# Mutating a nanobody against a PAS domain-containing protein

The target was a PAS domain-containing protein from *Priestia filamentosa*.

Target sequence: MLHKGEEIISVNARFLKMLQFEHEKEIVGRNITEFIDKSQRQHIKNRIDQFMKLEDEGSFFIDEVKVKTNQNHQLSVQATSIVIIINGENYIQTITQDVTENHRAKETLQ

Starting nanobody (VHH), numbered sequentially along the chain: QVQLVETGGGLVQPGGSLRLSCTASGFAFKDYDVTWYRQAPGKQRELVAVILEIRNYTNYTDSVRGRFTISRDNTKNMVYLQMNSLKPEDTAVYYCNVPELNSWGQGTQVTVSS

Folding the sequences together gives this model.
């Protein structure tokens, strides 16, 4: 998923399937935090603000976020975020991995 | 079925070099973001390097920047991690991963010992 600040710019078919959308038109232009659990929204906004202030190739960041799909299912997603500079402007490429099953397995073993 | 296999690990002295390879079957690497992770004994798995599908942008964790290089060869369906100037703290099992497919290899051991 490519985004500029909190605005979703581009998604692929795999991201649409994970969030249970049929067409990119349903999600492009929306605010990424709409899908994030309320308890994590401010943390994710702060992280995005940090990325948008980077001046050159930055570090990547890894967050585990709770997201809701278009059908209100909750997922645990590992998000790896990387700054991409295109024509002098910062964009964020976020690689997503659904870790819901892995997270549930850990909770059961506790 | 999607499979990833890492090779190229081994024992090396500090300052040495290794090249890790990741071979994919069941899909083409060119269409995906690919990551290398490592896990040292008793530590959490950490992201080492990434190569993006978009423009083949690469990035690295700070501890390996300038020493490690991730690359891919789409004609061979392989991803590499060239590791130079190896240090004892680089000792770990190294995994390649395709996050969007939730696909992992079994890993390859790298040991840097004086």
């Amino acid at each position: 998923m490519l985004h500029k600040g909190e605005e979703i710019i581009s998604v692929n078919a795999r991201f649409l399937k994970m969030l249970q959308f049929e067409h990119e038109k349903e999600i492009v232009g929306r605010n990424i935090t709409e899908f994030i659990d309320k308890s994590q929204r401010q943390h994710i906004k702060n992280r995005i603000d940090q990325f948008m202030k980077l001046e050159d190739e930055g570090s990547f960041f890894i967050d585990e976020v709770k997201v809701k799909t278009n059908q209100n299912h909750q997922l645990s997603v590992q998000a790896t975020s990387i700054v991409i500079i295109i024509n002098g402007e910062n964009y964020i490429q976020t690689i997503t991995q659904d870790v819901t099953e892995n997270h549930r397995a850990k909770e059961t073993l506790q | 079925q999607v499979q990833l296999v890492e090779t190229g690990g081994g024992l090396v002295q500090p300052g040495g070099s290794l090249r890790l390879s990741c071979t994919a079957s069941g899909f083409a690497f060119k269409d995906y973001d690919v990551t290398w992770y490592r896990q040292a004994p008793g530590k959490q798995r950490e992201l080492v390097a990434v190569i993006l599908e978009i423009r083949n942008y690469t990035n690295y964790t700070d501890s390996v920047r300038g020493r490690f290089t991730i690359s891919r060869d789409n004609t061979k369906n392989m991803v590499y991690l060239q590791m130079n100037s190896l240090k004892p703290e680089d000792t770990a099992v190294y995994y390649c991963n395709v996050p969007e497919l939730n696909s992992w290899g079994q890993g390859t051991q790298v040991t840097v010992s004086s």

All structures and mutation effects described here were inferred by computation, not measured.

## 1. Tyrosine 32 to leucine

For the tyrosine 32 to leucine variant, binding was expected to be far weaker than for the reference, the best design so far and here the starting nanobody. Binder Tyr32, in CDR1, had rested against Arg14 on a target helix. The variant could not be placed reliably on the target. An aromatic face suits arginine's flat, charged end, and leucine probably could not stand in for it.

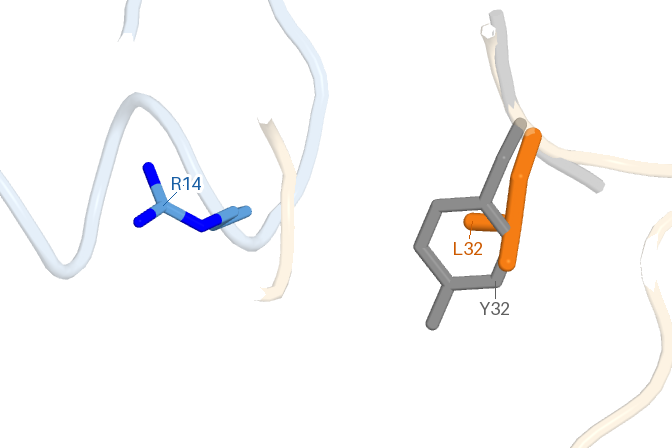
Tyrosine 32 to leucine near target Arg14, with the old side chain in gray, the new one in orange and target residues in blue. These views use one predicted model apiece and draw its polar contacts as dashes; the text follows the consensus of the predictions, so the two can differ.

## 2. Asparagine 102 to arginine

Following mutation of asparagine 102 to arginine, the complex showed severely impaired predicted binding. Binder Asn102, in CDR3, had lain against target Gln97 and hydrogen bonded to it. No dependable arrangement emerged with arginine, whose long, charged side chain may have been unable to reproduce that close pairing of amides.

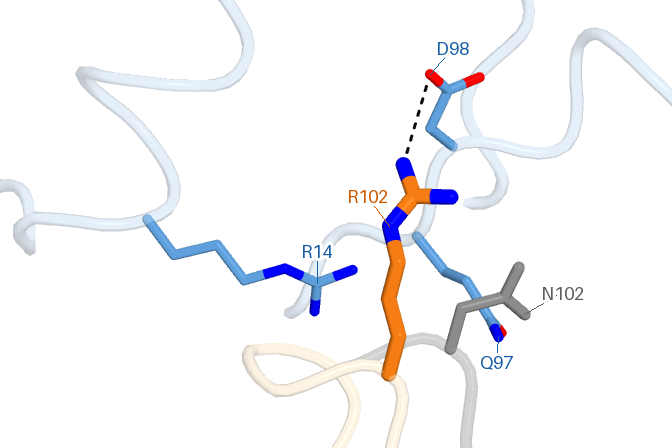
Asparagine 102 to arginine, with target Arg14, Gln97 and Asp98.

## 3. Glutamate 100 to lysine

Against the target, glutamate 100 to lysine made for a much worse binder in the prediction. Binder Glu100, in CDR3, had formed a hydrogen bond to target Asn12 and a salt bridge with the closely adjoining target Arg14. The variant's position was uncertain. Lysine presumably removed the attraction to the arginine and put repulsion in its place.

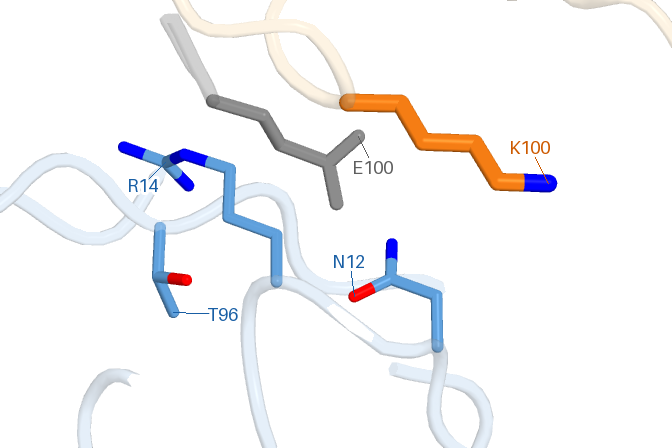
Glutamate 100 to lysine, with target Asn12, Arg14 and Thr96.

## 4. Asparagine 97 to threonine

The binder was changed from asparagine 97 to threonine, and a large impairment of predicted binding followed. Binder Asn97, in CDR3, had only grazed target Gln97, yet the variant yielded no trustworthy complex. So slight a contact did not explain the result, although the asparagine may have helped shape its own loop.

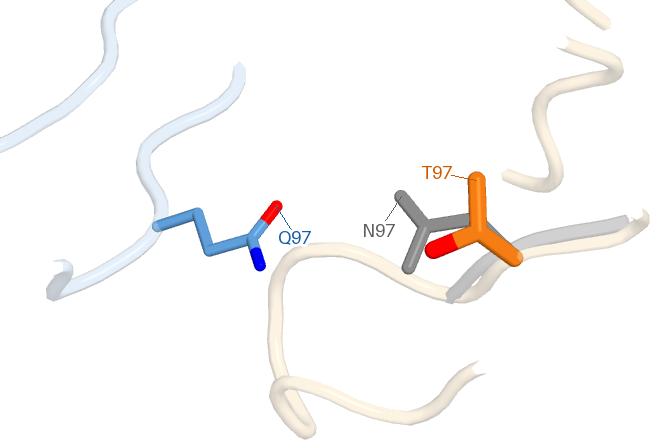
Asparagine 97 to threonine near target Gln97, with the variant laid onto the earlier design's pose.

## 5. Asparagine 59 to serine

The computed consequence of asparagine 59 to serine was a gain in binding. Binder Asn59, in CDR2, had hydrogen bonded to the backbone of target Gly58 and contacted target Phe60 and Ile82. Serine kept the bond and the Ile82 contact but sat against Gly58 instead of Phe60. A short hydroxyl side chain may have fitted this strand more closely than the amide. The variant became the reference.

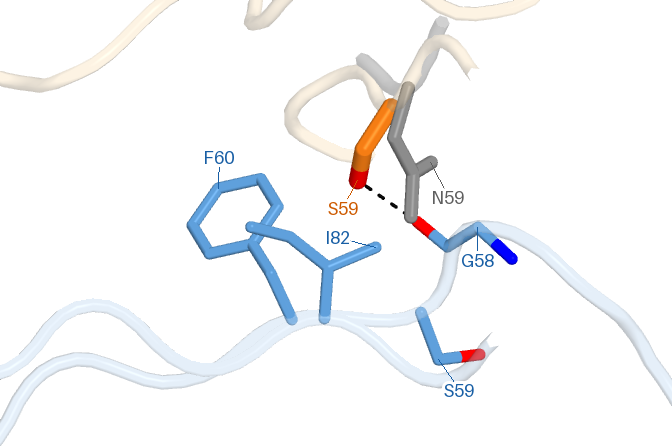
Asparagine 59 to serine, with target Gly58, Ser59, Phe60 and Ile82.

## 6. Valine 50 to leucine

For the valine 50 to leucine variant, binding was expected to be on par with that of the reference. Binder Val50, in CDR2, had touched target Ile82, whereas leucine reached target Phe60 instead. One hydrophobic contact apparently compensated for the other in this background. With no advantage predicted, valine was retained.

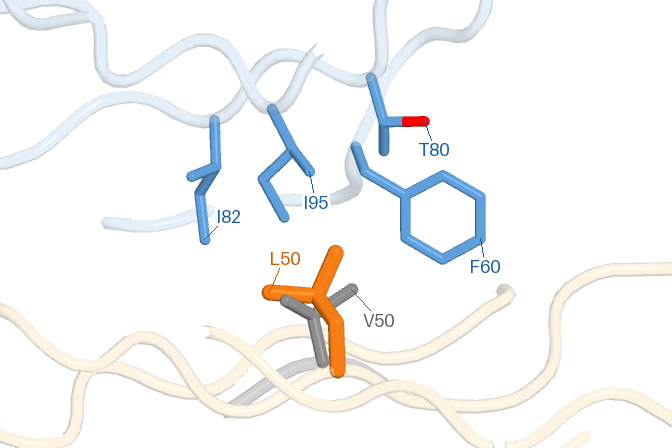
Valine 50 to leucine, with target Phe60, Thr80, Ile82 and Ile95.

## 7. Aspartate 33 to tryptophan

Following mutation of aspartate 33 to tryptophan, modelled binding fell sharply. Binder Asp33, in CDR1, had lain against Ile95 on a target strand. A hydrophobic residue might seem a better neighbor for isoleucine, but the variant found no convincing placement. The indole ring may simply have been too large for the space.

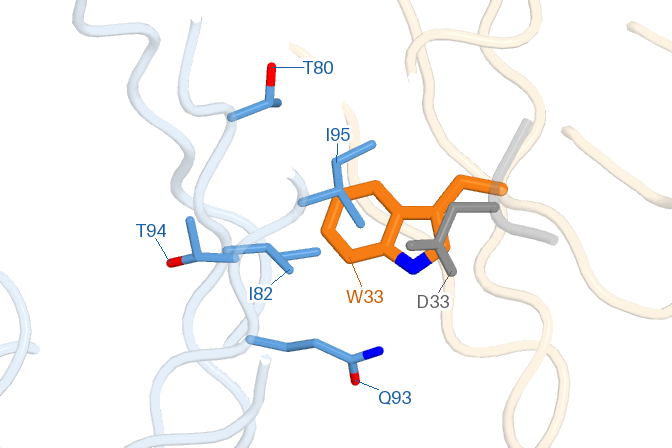
Aspartate 33 to tryptophan, with target Ile82, Gln93 and Ile95.

## 8. Glutamate 100 to threonine

Glutamate 100 to threonine made for a far poorer predicted binder. The glutamate had engaged target Asn12 and Arg14, and without it the complex again could not be modelled reliably. Threonine is short and neutral, so repulsion could not account for this result. Losing the carboxylate and its reach appeared to be damaging enough.

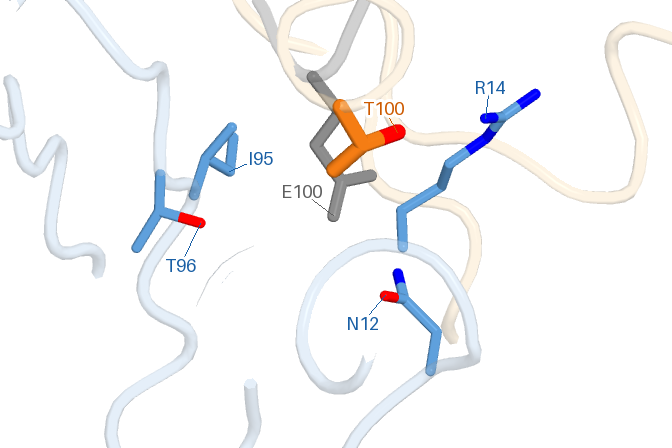
Glutamate 100 to threonine, with target Asn12, Arg14, Ile95 and Thr96.

## 9. Tyrosine 32 to arginine

The binder was changed from tyrosine 32 to arginine, and predicted binding was greatly impaired. The tyrosine's contact with target Arg14 gave way to an uncertain binding arrangement. Like charges may have repelled, but neutral leucine had also fared very poorly, so the missing aromatic ring was the likelier common cause.

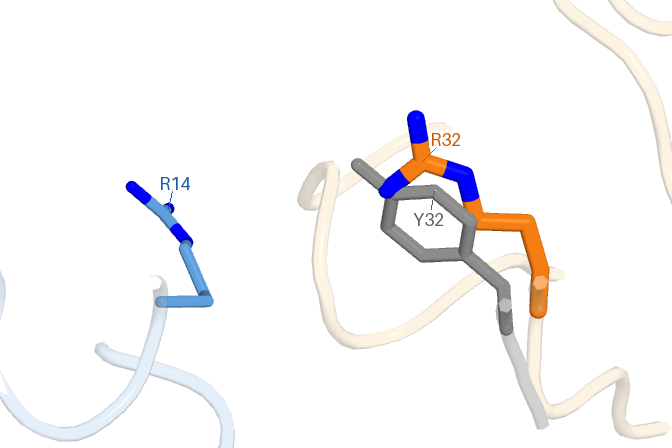
Tyrosine 32 to arginine, with target Arg14.

## 10. Isoleucine 54 to valine

For isoleucine 54 to valine, the computed consequence was a loss of binding strength. In the reference, CDR2 residue Ile54 had nestled against target Ile84 and Gln93. Valine, shorter by one carbon, kept no consistent contact with the target. The position seemed to need reach as well as hydrophobic character.

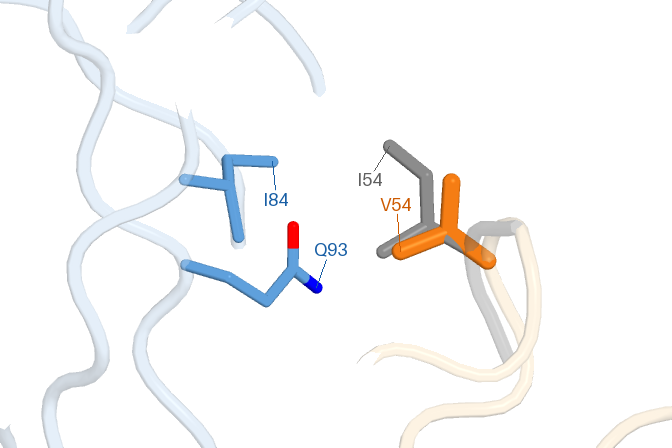
Isoleucine 54 to valine, with target Ile84 and Gln93.

## 11. Glutamate 100 to tyrosine

The glutamate 100 to tyrosine variant was expected to bind far more weakly than the reference. Glutamate had bonded to target Asn12 and Arg14, while the tyrosine variant had no well-defined position. An aromatic ring can stack on arginine and a hydroxyl can form hydrogen bonds, but apparently neither replaced the salt bridge.

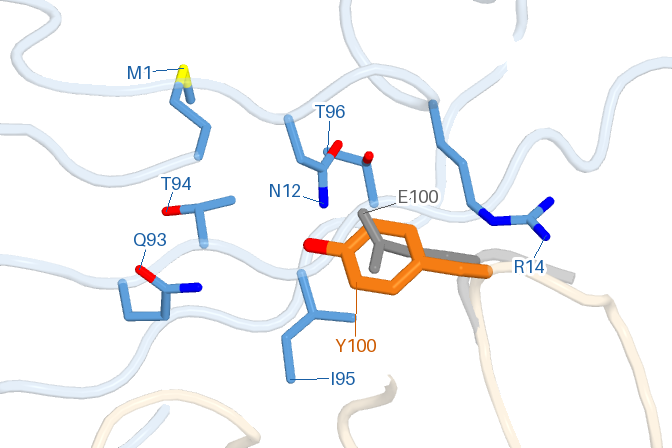
Glutamate 100 to tyrosine, with target Asn12, Arg14, Ile95 and Thr96.

## 12. Proline 99 to leucine

Following mutation of proline 99 to leucine, the complex showed impaired predicted binding. Binder Pro99, in CDR3, had rested on target Ile95 and Gln97, and leucine kept only the Ile95 contact. The hydrogen bond from binder framework residue Tyr37 to target Gln78 also disappeared. Proline's compact, rigid ring may have held the surrounding interface in register.

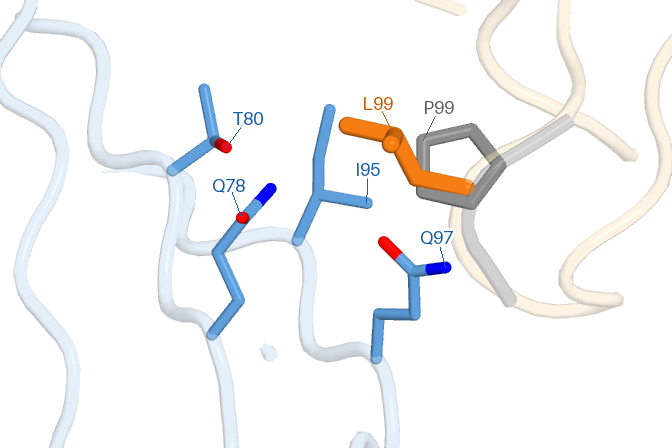
Proline 99 to leucine, with target Gln78, Thr80, Ile95 and Gln97.

## 13. Serine 59 to threonine

Against the target, serine 59 to threonine made for a better predicted binder. Like serine, threonine hydrogen bonded to the backbone of target Gly58 and contacted Gly58 and Ile82. Binder Tyr57, meanwhile, lost its hydrogen bond to the backbone of target Ile85. These contacts did not explain the gain, though the added methyl group may have filled space or steadied the hydroxyl. This variant became the reference.

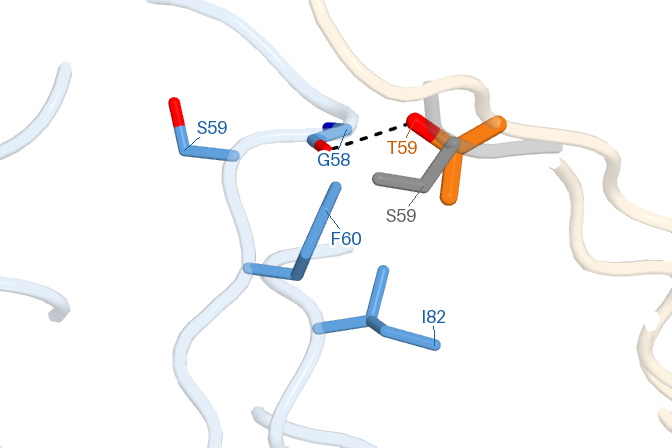
Serine 59 to threonine, with target Gly58, Ser59, Phe60 and Ile82.

## 14. Arginine 55 to leucine

The binder was changed from arginine 55 to leucine, with essentially no net effect on predicted binding. Binder Arg55, in CDR2, had only brushed target Ile85 and Ile86, and leucine brushed Ile86 alone. The position was probably too peripheral for a hydrophobic side chain to gain much from those isoleucines. Arginine was retained.

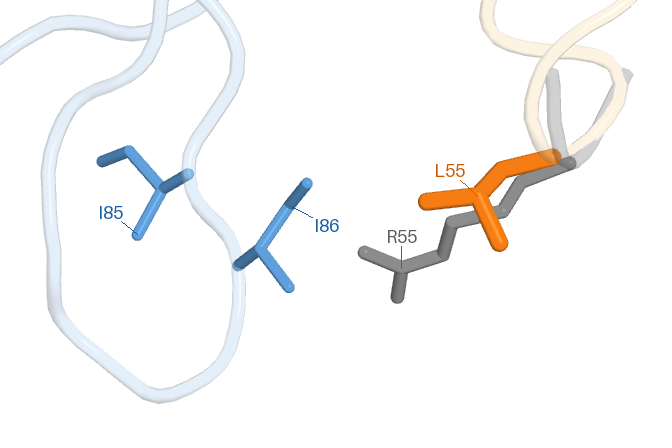
Arginine 55 to leucine, with target Ile85 and Ile86.

## 15. Glutamate 100 to tyrosine in the Thr59 background

The computed consequence of glutamate 100 to tyrosine in the new reference was a large loss of binding. This time the variant could be placed. Tyrosine lay against target Arg14, Phe15, Ile95 and Thr96 and hydrogen bonded to the backbone of target Thr94. However, the salt bridge to Arg14 and the bond to Asn12 were gone, suggesting that broader contact could not repay the loss of those specific interactions.

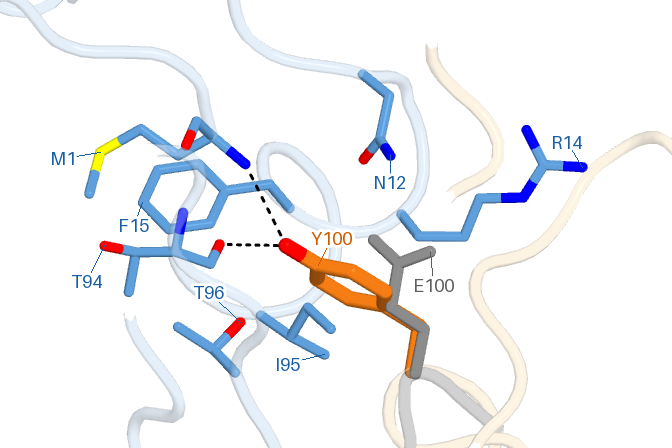
Glutamate 100 to tyrosine, with target Asn12, Arg14, Phe15, Thr94, Ile95 and Thr96.

## 16. Proline 99 to asparagine

For the proline 99 to asparagine variant, binding was expected to be much weaker than for the reference. Like leucine, asparagine kept the contact with target Ile95 but not Gln97, and binder Tyr37 lost its bond to target Gln78. The backbone hydrogen bond from binder Asp31 to target Arg14 also vanished, as did the contact of binder Ile54 with target Gln93.

New hydrogen bonds joined binder Asp33 to target Gln93 and the backbone of binder Glu100 to that of target Thr96, but evidently did not compensate. The widespread changes again suggested a structural role for proline, and a polar amide may have suited Ile95 less well than leucine had.

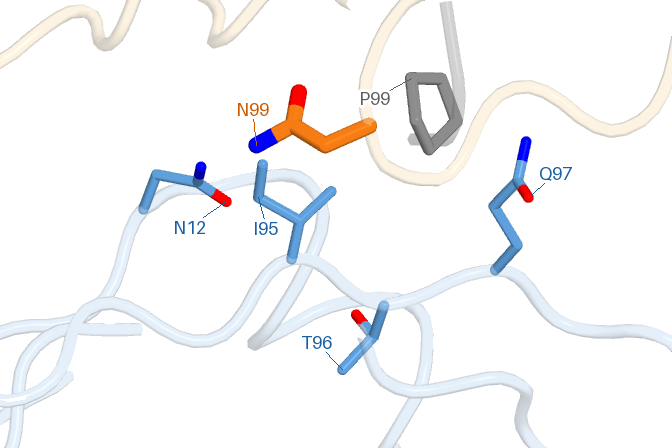
Proline 99 to asparagine, with target Asn12, Ile95, Thr96 and Gln97.

## 17. Valine 50 to leucine in the Thr59 background

Following mutation of valine 50 to leucine in this reference, modelled binding was impaired. Valine had contacted target Ile82, but leucine now only skimmed target Ile95. Binder Leu52 also lost contact with target Ile82, and binder Ile54 with target Gln93. The mutation had been neutral alongside binder Ser59, so the bulkier Thr59 may have left leucine less room to settle against target Phe60.

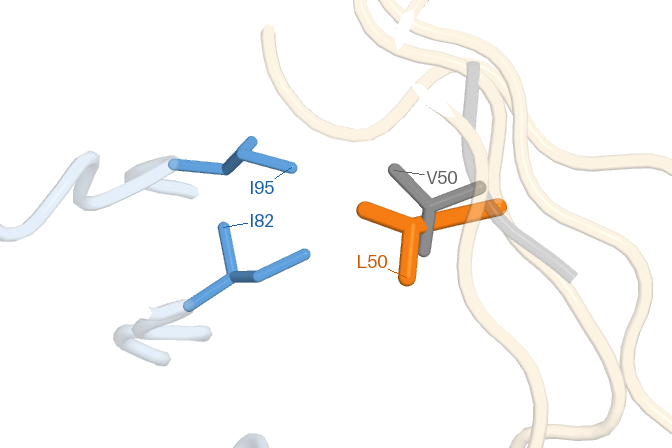
Valine 50 to leucine, with target Ile82 and Ile95.

## 18. Valine 50 to glutamine

Valine 50 to glutamine made for a much worse predicted binder. Valine had offered target Ile82 a small nonpolar surface, and the glutamine variant could not be positioned with any certainty. Glutamine is both longer and polar, so it may have combined the crowding suspected for leucine with the cost of burying an amide.

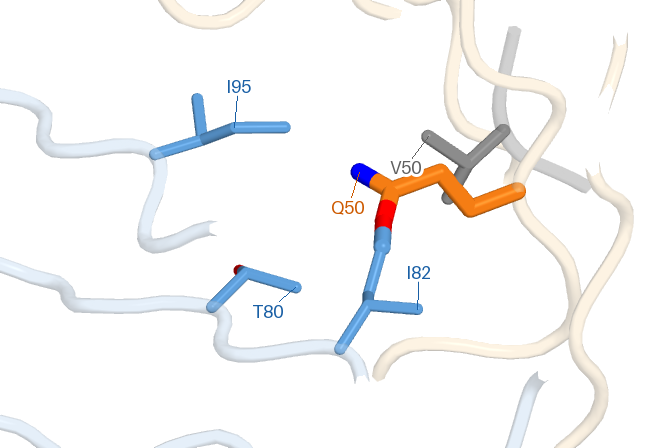
Valine 50 to glutamine, with target Thr80, Ile82 and Ile95.

## 19. Tyrosine 57 to asparagine

The binder was changed from tyrosine 57 to asparagine, and predicted binding weakened. In the reference, this CDR2 tyrosine had spread across target Glu57, Gly58 and Ile84 and hydrogen bonded to the Gly58 backbone. Asparagine made only a hydrogen bond to target Glu57, which probably could not replace the ring's broad coverage. Tyrosine was retained.

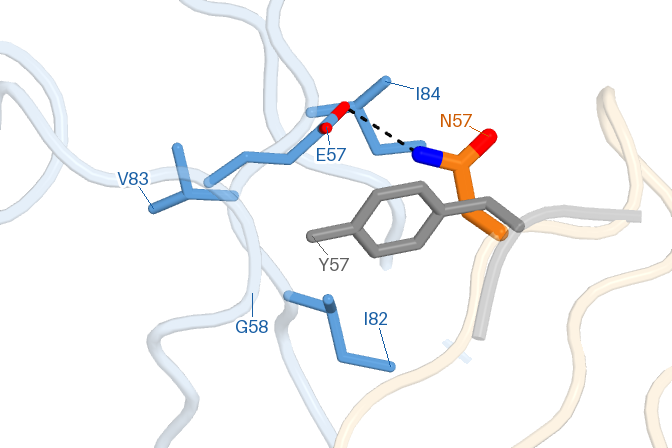
Tyrosine 57 to asparagine, with target Glu57, Gly58, Ile82 and Ile84.

## What the predictions favored

The best design was variant 13, which differed from the start only by asparagine 59 to threonine, reached by way of serine. It was predicted to bind far better than the starting nanobody, with moderate confidence in the modelled interface.

Final sequence: QVQLVETGGGLVQPGGSLRLSCTASGFAFKDYDVTWYRQAPGKQRELVAVILEIRNYTTYTDSVRGRFTISRDNTKNMVYLQMNSLKPEDTAVYYCNVPELNSWGQGTQVTVSS

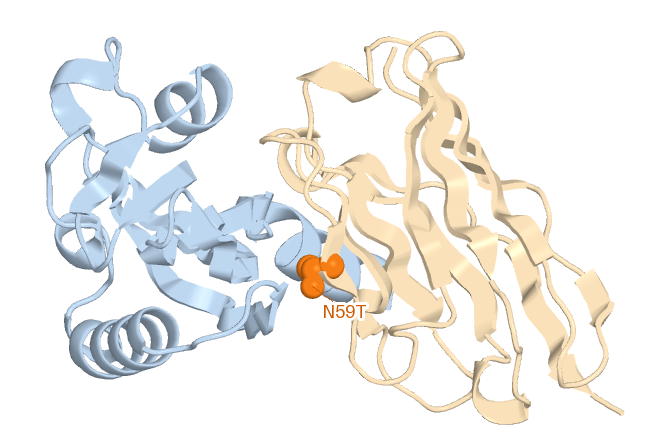
The whole final complex, with the target in pale blue, the binder in pale orange and the side chain that differs from the start as orange spheres.

Around target Arg14, the predictions favored an aromatic ring at binder position 32 and glutamate at 100, which also reached target Asn12. Near target Ile95 and Gln97, they favored the binder's small Asp33, rigid Pro99 and short amides at 97 and 102, although Asn97's role remained unexplained.

Along the target strands bearing Gly58, Ile82 and Ile84, close fit seemed decisive. The preferred binder residues were a compact hydrophobic valine at 50, the longer isoleucine at 54, a broad tyrosine at 57 and a small hydroxyl residue, best of all threonine, at 59. Binder Tyr37, Leu47 and Leu52 also contacted the target but were never varied, while position 55 tolerated leucine.

The predictions argued against removing the negative charge at binder position 100, giving up the rings at 32, 57 or 99, shortening 54, and adding bulk at 33, 50 or 102. Extra contacts were not favored when they came at the cost of the salt bridge to target Arg14.